User: The target is the Big-1 domain of intimin, an adhesin of Escherichia coli O157:H7.

Its sequence is: VTDFTADKTSAKADNADTITYTATVKKNGVAQANVPVSFNIVSGTATLGANSAKTDANGKATVTLKSSTPGQVVVSAKTAEMTSALNASAVIFF

The starting design, a 93-residue minibinder, is: PDEKLVKAFEQILKQAKEFDEKNQARAKKAKNDPEEAEEVLELYELQISGLEKVLNEVKNGESKFSNEDIEEFLKYLIKVYKQQLEKIKKILQ

Co-folded model of the target and the binder:
């Protein structure tokens, strides 16, 4: 995973307002399609819409996040070839 | 008075305290483990940088959470995590 970013920095802790993360998988600058990406919550309390997604033709896989608990959440993305997951910037639920 | 907002702030501060307790224990075990030490430091830095981004949006009126109480809370929370990070750095020296 060469990039892992959220579309918002904050959301309501109402278990409905979602944040969407995009993981980008490239090898030697070339987007890798159909690659499984695993998502995990590293810190905080929240719900991921899925535990994994496969990359599309542009090398992108997405996942949603929501929470009913106010607090910060750190999400990570990992492919099978990686030794350590890549963390996204923390987001906060109010 | 906004009782829901006060309760949310209290929960977030409780989370910050629990986060620090867990990661202080990790830092003490990581004194001779550079990879684990970097993981612990990264988590604190991610909390701080995430809050700084939200604070900038709130200050500029670019967030649906733009509110004087939320702005002041974010400034305080950033200070809390920065103080925690400095303690972690001392543990890992």
């Amino acid at each position: 995973v060469t990039d892992f970013t959220a579309d918002k920095t904050s959301a309501k802790a109402d278990n409905a307002d979602t944040i969407t993360y995009t993981a980008t998988v490239k090898k030697n600058g070339v987007a890798q399609a159909n690659v499984p990406v695993s998502f995990n919550i590293v810190s905080g309390t929240a719900t991921l819409g899925a535990n994994s997604a496969k990359t599309d033709a542009n090398g992108k896989a997405t996942v949603t996040l929501k929470s009913s608990t106010p607090g910060q959440v750190v999400v990570s993305a990992k492919t099978a070839e990686m030794t350590s997951a890549l963390n996204a910037s923390a987001v906060i639920f109010f | 008075p906004d009782e829901k907002l006060v309760k949310a702030f209290e929960q977030i501060l409780k989370q910050a305290k629990e986060f620090d307790e867990k990661n202080q224990a990790r830092a003490k075990k990581a004194k001779n483990d550079p990879e684990e030490a970097e993981e612990v430091l990264e988590l604190y830095e991610l909390q701080i940088s995430g809050l700084e981004k939200v604070l900038n949006e709130v200050k500029n009126g670019e967030s649906k959470f733009s509110n004087e109480d939320i702005e002041e809370f974010l400034k305080y929370l950033i200070k809390v995590y920065k103080q925690q990070l400095e303690k972690i750095k001392k543990i890992l020296q």

Where does it sit?

Expert: Its three helices and a loop meet strands and loops of intimin, including nonpolar P70, I92 and F94 and polar T9, Q72 and S89. All structures and binding changes here are computed by a model, not measured.

User: Binder L77, in helix 3, grazes target Q72 and I92. Is binding lower or higher after L77Y?

Expert: Lower, as predicted. Tyrosine packs against both and hydrogen-bonds to Q72, but binder I12 loses target I92 and F94, suggesting that the ring displaces useful packing.

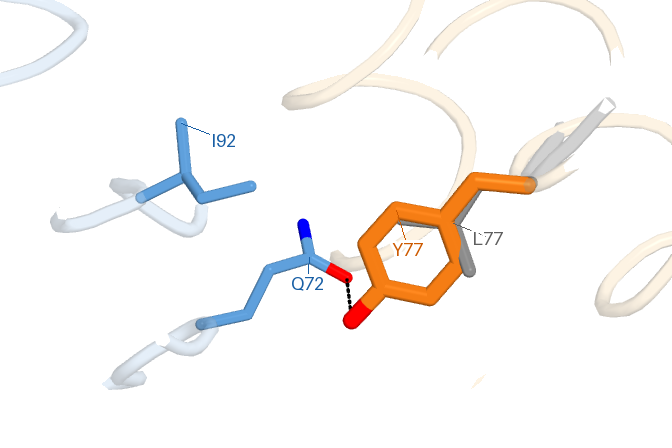
L77Y beside target Q72 and I92, with the old side chain gray, the new one orange and target residues blue. Throughout, dashed lines are the polar contacts of just the one model drawn; a bond that most other predictions lack is treated as absent in the text.

User: Binder E86 and I88, in helix 3, have no lasting target contact. Does E86A/I88A leave binding unchanged?

Expert: Yes, predicted binding is about the same. The alanines also stay clear of intimin, which probably explains it.

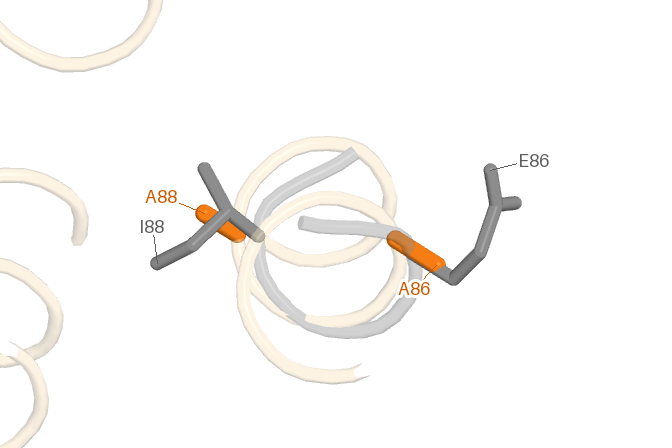
E86A/I88A, with no target residue close enough to draw.

User: Binder Q15, in helix 1, touches target G71 and hydrogen-bonds to Q72's backbone. L46, in helix 2, rests on target N87. How would a Q15A/L46Q design compare?

Expert: Its modelled affinity is lower. Q46 adds hydrogen bonds to the backbone of target S89 and A90, but A15 loses contact and binder E42 loses its bond to N87. Either change could be responsible.

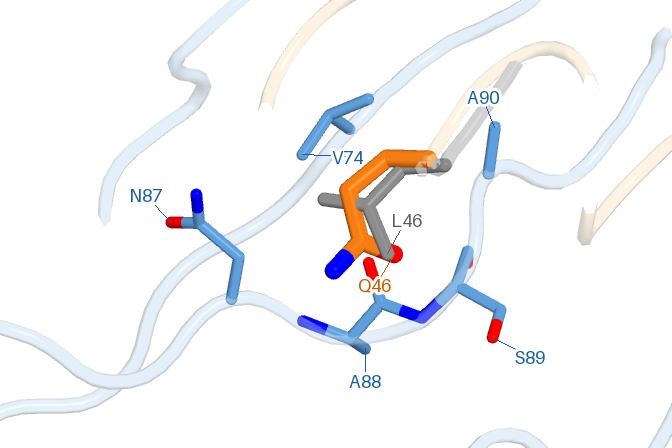
L46Q near target N87, S89 and A90.

User: In helix 2, L51 lies against target Q72 and K53 hydrogen-bonds to target S89. Is L51Y/K53T worth pursuing?

Expert: No, it is predicted to bind far worse. Y51 reaches target I92, and T53 trades S89 for T9. Binder I12 again loses I92 and F94, so crowding may compound the missing hydrogen bond.

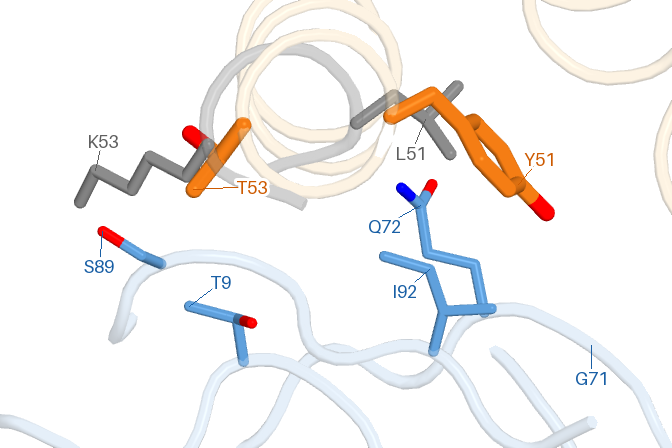
L51Y/K53T with target T9, Q72, S89 and I92.

User: E57, in helix 2, touches and hydrogen-bonds to target T9. What happens to affinity with E57Y?

Expert: Computed affinity falls. Tyrosine only brushes T9, and binder Q15 loses its contacts. The carboxylate probably suits the threonine better than a bulky ring does.

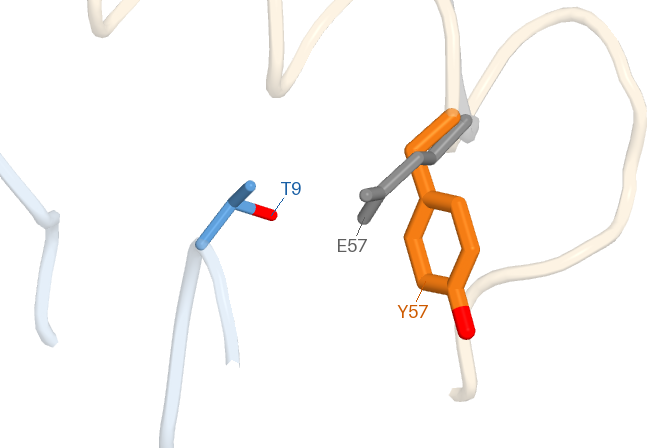
E57Y beside target T9.

User: I12, in helix 1, nestles against target P70, I92 and F94. Q47, in helix 2, hydrogen-bonds to target Q72 through side chain and backbone. Is binding lower or higher after I12Y/Q47N?

Expert: Much lower, in the prediction. Y12 adds hydrogen bonds to the backbone of target F93 and F94, but the shorter N47 loses its backbone bond, and binder A8 and Q11 leave target P70. The ring may unseat helix 1.

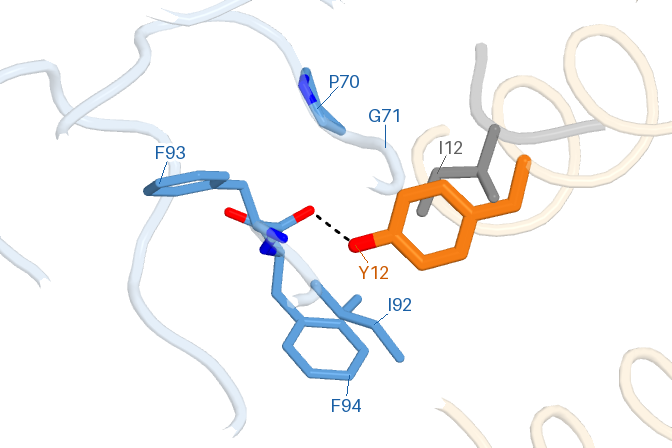
I12Y among target P70, I92, F93 and F94.

User: Binder L46 rests on target N87, and I70, in helix 3, on target F94. Does L46A/I70V leave binding unchanged?

Expert: No, predicted binding goes up, and this design becomes the baseline. A46 meets target V74 and forms a backbone hydrogen bond with A90, while V70 keeps F94. Binder F9 gains target F94, and binder F19 and Q47 gain target S43. Smaller side chains may let the helices settle closer, though neither change is isolated.

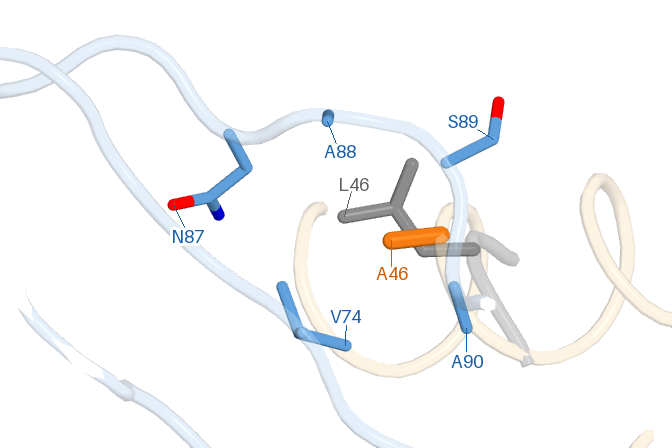
L46A near target V74, N87 and A90.

User: Binder E42, in helix 2, now grazes target N87. D33, in a loop, and E86 and K87, in helix 3, make no steady contact. How would D33N/E42N/E86A/K87R compare?

Expert: Expected affinity is comparable. N42 hydrogen-bonds to N87 and the others stay off the interface. Lost packing at target V42 and S43 may offset the new bond.

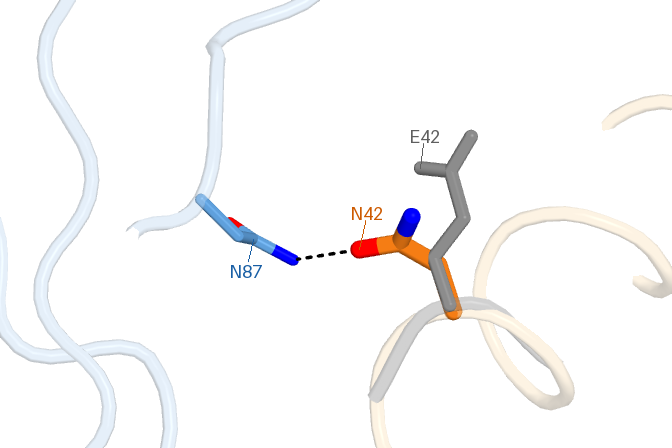
E42N beside target N87.

User: Binder I12 fills the patch around target I92, F19 touches S43, E42 grazes N87, and Y81 in helix 3 hydrogen-bonds to Q72. Is I12H/F19Q/E42S/Y81N worth pursuing?

Expert: No, modelled binding is worse. H12 and Q19 form hydrogen bonds, but H12 leaves target I92 and F94, while S42 and N81 hardly reach intimin. The new polar contacts apparently cannot replace the lost packing and bonds to target Q72.

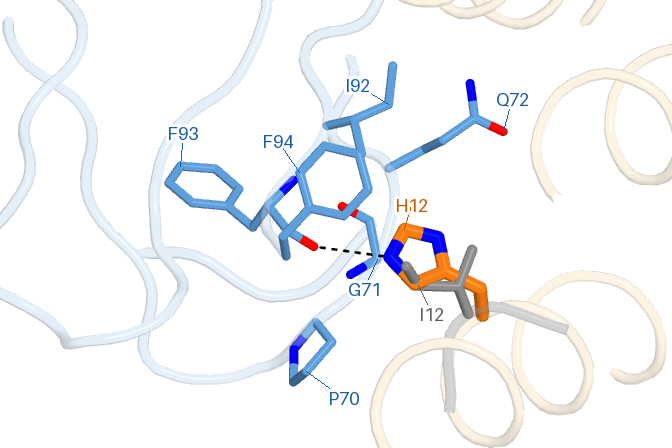
I12H with target P70, G71, I92 and F94.

User: Binder Q11 touches target T69 and P70, F19 meets S43, A46 meets V74 and A90, and L51 meets Q72. What happens with Q11Y/F19L/A46V/L51S?

Expert: Predicted affinity holds steady. V46 keeps the backbone bond and adds target A88, and S51 hydrogen-bonds to Q72. Y11 retains only P70 and L19 skims S43, so gains and losses may cancel.

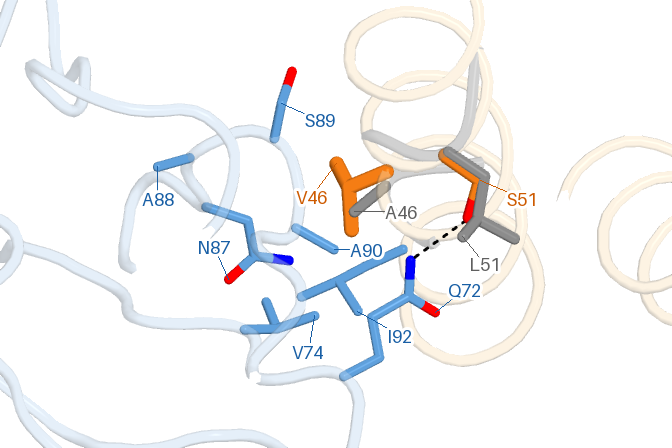
A46V/L51S with target Q72, V74, A88 and A90.

User: Binder A8 and Q11 touch target P70, Q47 hydrogen-bonds to S43 and Q72, and V54 in helix 2 contacts T9 and I92. Is binding lower or higher after A8W/Q11F/Q47L/V54Q?

Expert: It is computed to be lower. W8 shifts to target I92 and F94, F11 keeps P70, and Q54 bonds to T9's backbone. Likely costs are that L47 loses glutamine's hydrogen bonds and that binder I12 leaves P70 and I92.

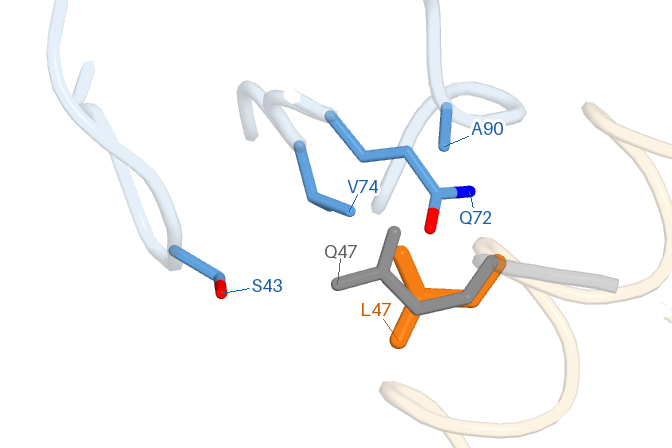
Q47L near target S43, Q72 and V74.

User: Binder Q15 lies along target G71 and Q72, bonding to the latter's backbone. Does Q15D leave binding unchanged?

Expert: Essentially yes, by prediction. The shorter aspartate scarcely reaches either residue, so that bond seems dispensable in this baseline, although binder A8 gaining target F94 could compensate.

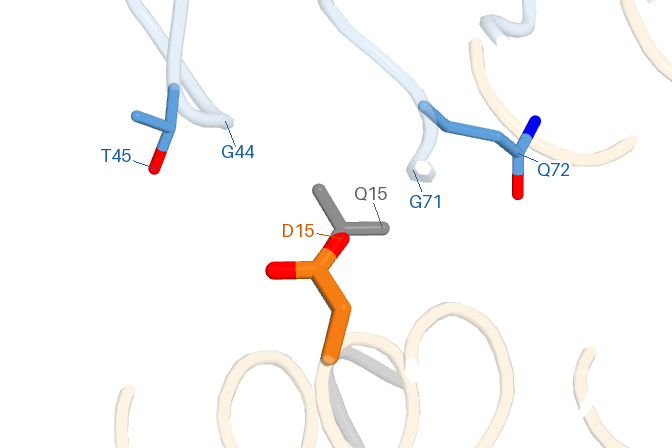
Q15D beside target G71 and Q72.

User: Binder I12 covers the nonpolar patch, and L43 touches target V42 and V74. Loop residue F65 contacts target S10, A11, K12 and F94, and binder L74 grazes I92 and F94. How would I12T/L43Y/F65T/L74M compare?

Expert: Predicted affinity is far lower, and the binder's placement is too uncertain to describe new contacts. Replacing two nonpolar partners of target F94 with small, polar threonines plausibly removes an anchor.

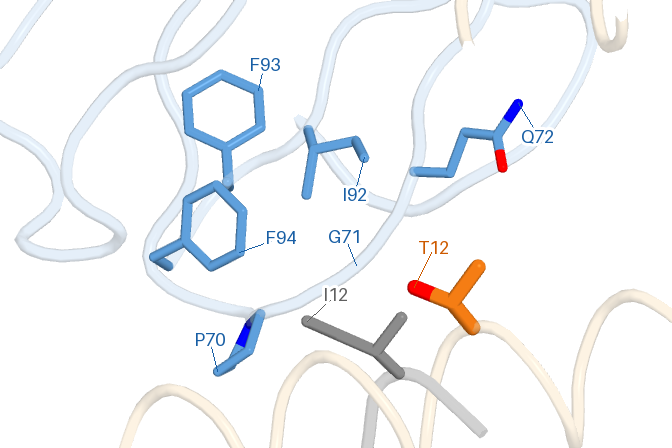
I12T with target P70, I92 and F94.

User: Binder F9, in helix 1, touches target F94, and K53 hydrogen-bonds to target S89. Is F9M/K53H worth pursuing?

Expert: No, it is expected to bind worse. M9 loses contact, and H53 only skims target T9 and S89. Aromatic packing, lysine's reach or both may matter.

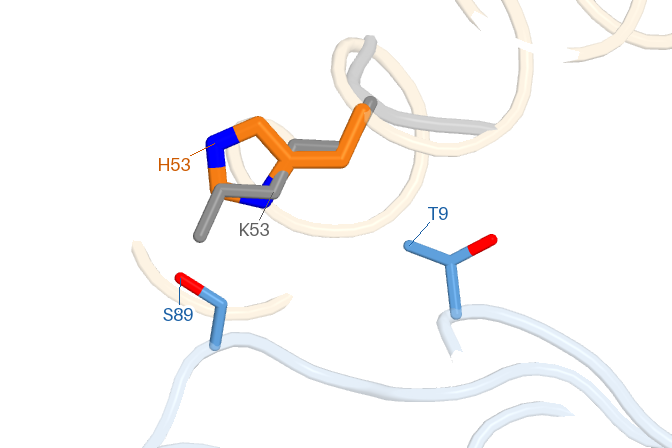
K53H near target T9 and S89.

User: Binder A8 touches target P70, Q15 meets G71 and Q72, and E42 grazes N87. E68, in helix 3, has no steady partner. What happens with A8K/Q15H/E42Q/E68K?

Expert: Modelled affinity stays about level. Binder K8 adds target F94, H15 bonds to P70's backbone, and Q42 and K68 add no contacts. These positions appear tolerant.

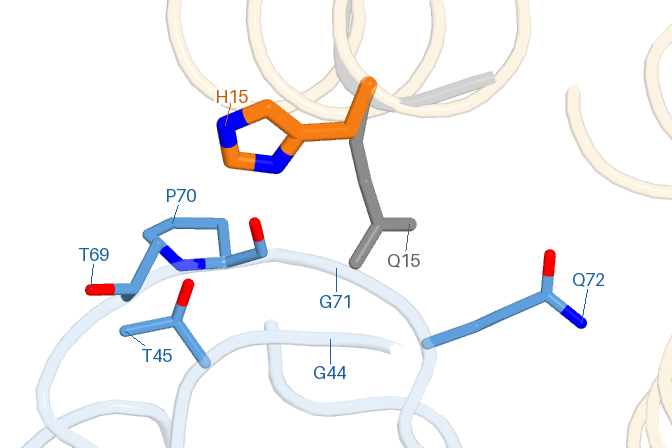
Q15H near target P70, G71 and Q72.

User: Binder V54 sits against target T9 and I92. Is binding lower or higher after V54A?

Expert: Slightly higher in the prediction, so V54A joins the baseline. Alanine hardly touches either residue, but binder A8 and F73 gain target F94. Less bulk here may improve packing elsewhere.

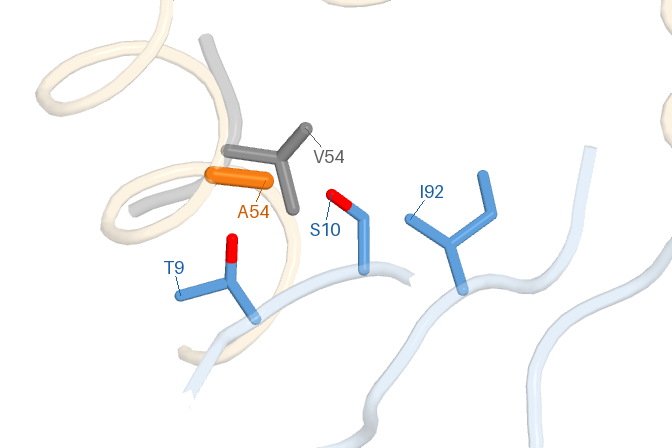
V54A with target T9, S10 and I92.

User: Binder S49 and K53 hydrogen-bond to target S89, F73 touches F94, and Y81 bonds to Q72. Does S49H/K53T/F73Y/Y81S leave binding unchanged?

Expert: No, computed binding goes down. H49 keeps a bond to S89, but T53 moves to target T9, and Y73 and S81 lose contact. As in earlier designs, removing binder K53 or Y81 may contribute.

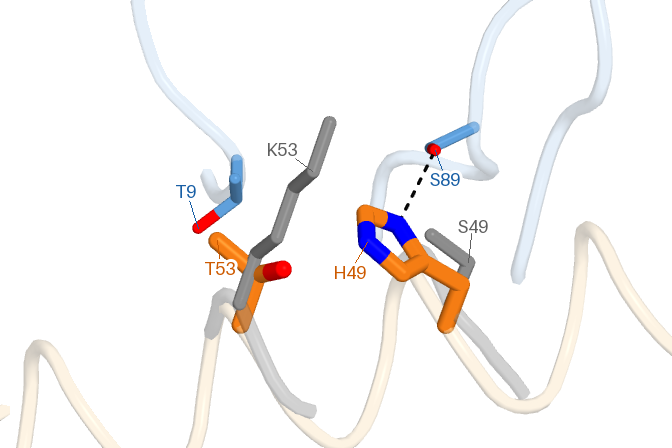
S49H/K53T beside target T9 and S89.

User: Binder loop residue K64 touches target K12, forms a salt bridge with target D17 and lies near target K8. Binder A8 contacts P70 and F94, while Q84 and I88 in helix 3 are off the interface. How would A8K/K64E/Q84M/I88A compare?

Expert: Predicted affinity is slightly higher, making this the baseline. E64 forms a salt bridge with target K12, though it sits near the like-charged D17. Binder K8 keeps alanine's partners, and M84 and A88 stay clear. An acid may suit the two target lysines better, but that change is not isolated.

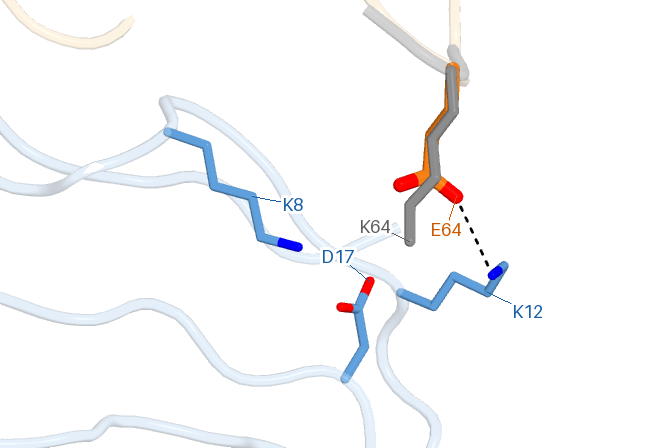
K64E among target K8, K12 and D17.

User: Which design is best overall?

Expert: The one carrying A8K/L46A/V54A/K64E/I70V/Q84M/I88A. It is predicted to bind far better than the start, with a confidently modelled interface.

Its sequence is: PDEKLVKKFEQILKQAKEFDEKNQARAKKAKNDPEEAEEVLELYEAQISGLEKALNEVKNGESEFSNEDVEEFLKYLIKVYKQMLEKAKKILQ

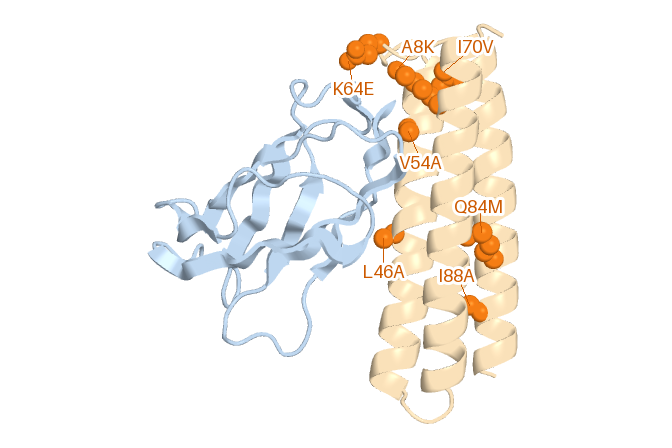
The final complex, with intimin pale blue, the binder pale orange and side chains that differ from the start as orange spheres.

User: What does this target want from a binder?

Expert: The predictions favor nonpolar packing around target P70, I92 and F94, supplied by binder I12, F65 and V70, with binder L43 against target V42 and V74. They also favor polar side chains long enough to hydrogen-bond: binder Q47 and Y81 to target Q72, K53 to S89, and E57 to T9.

Small residues appear to suit binder positions 46 and 54, and an acid may suit 64, while 15 and 42 accept some variety. The predictions argue against tyrosine at 57 or 77. From combined changes only, they also discourage tyrosine at 51, polar or aromatic replacements for I12, and giving up the hydrogen bonds of Q47, K53 or Y81.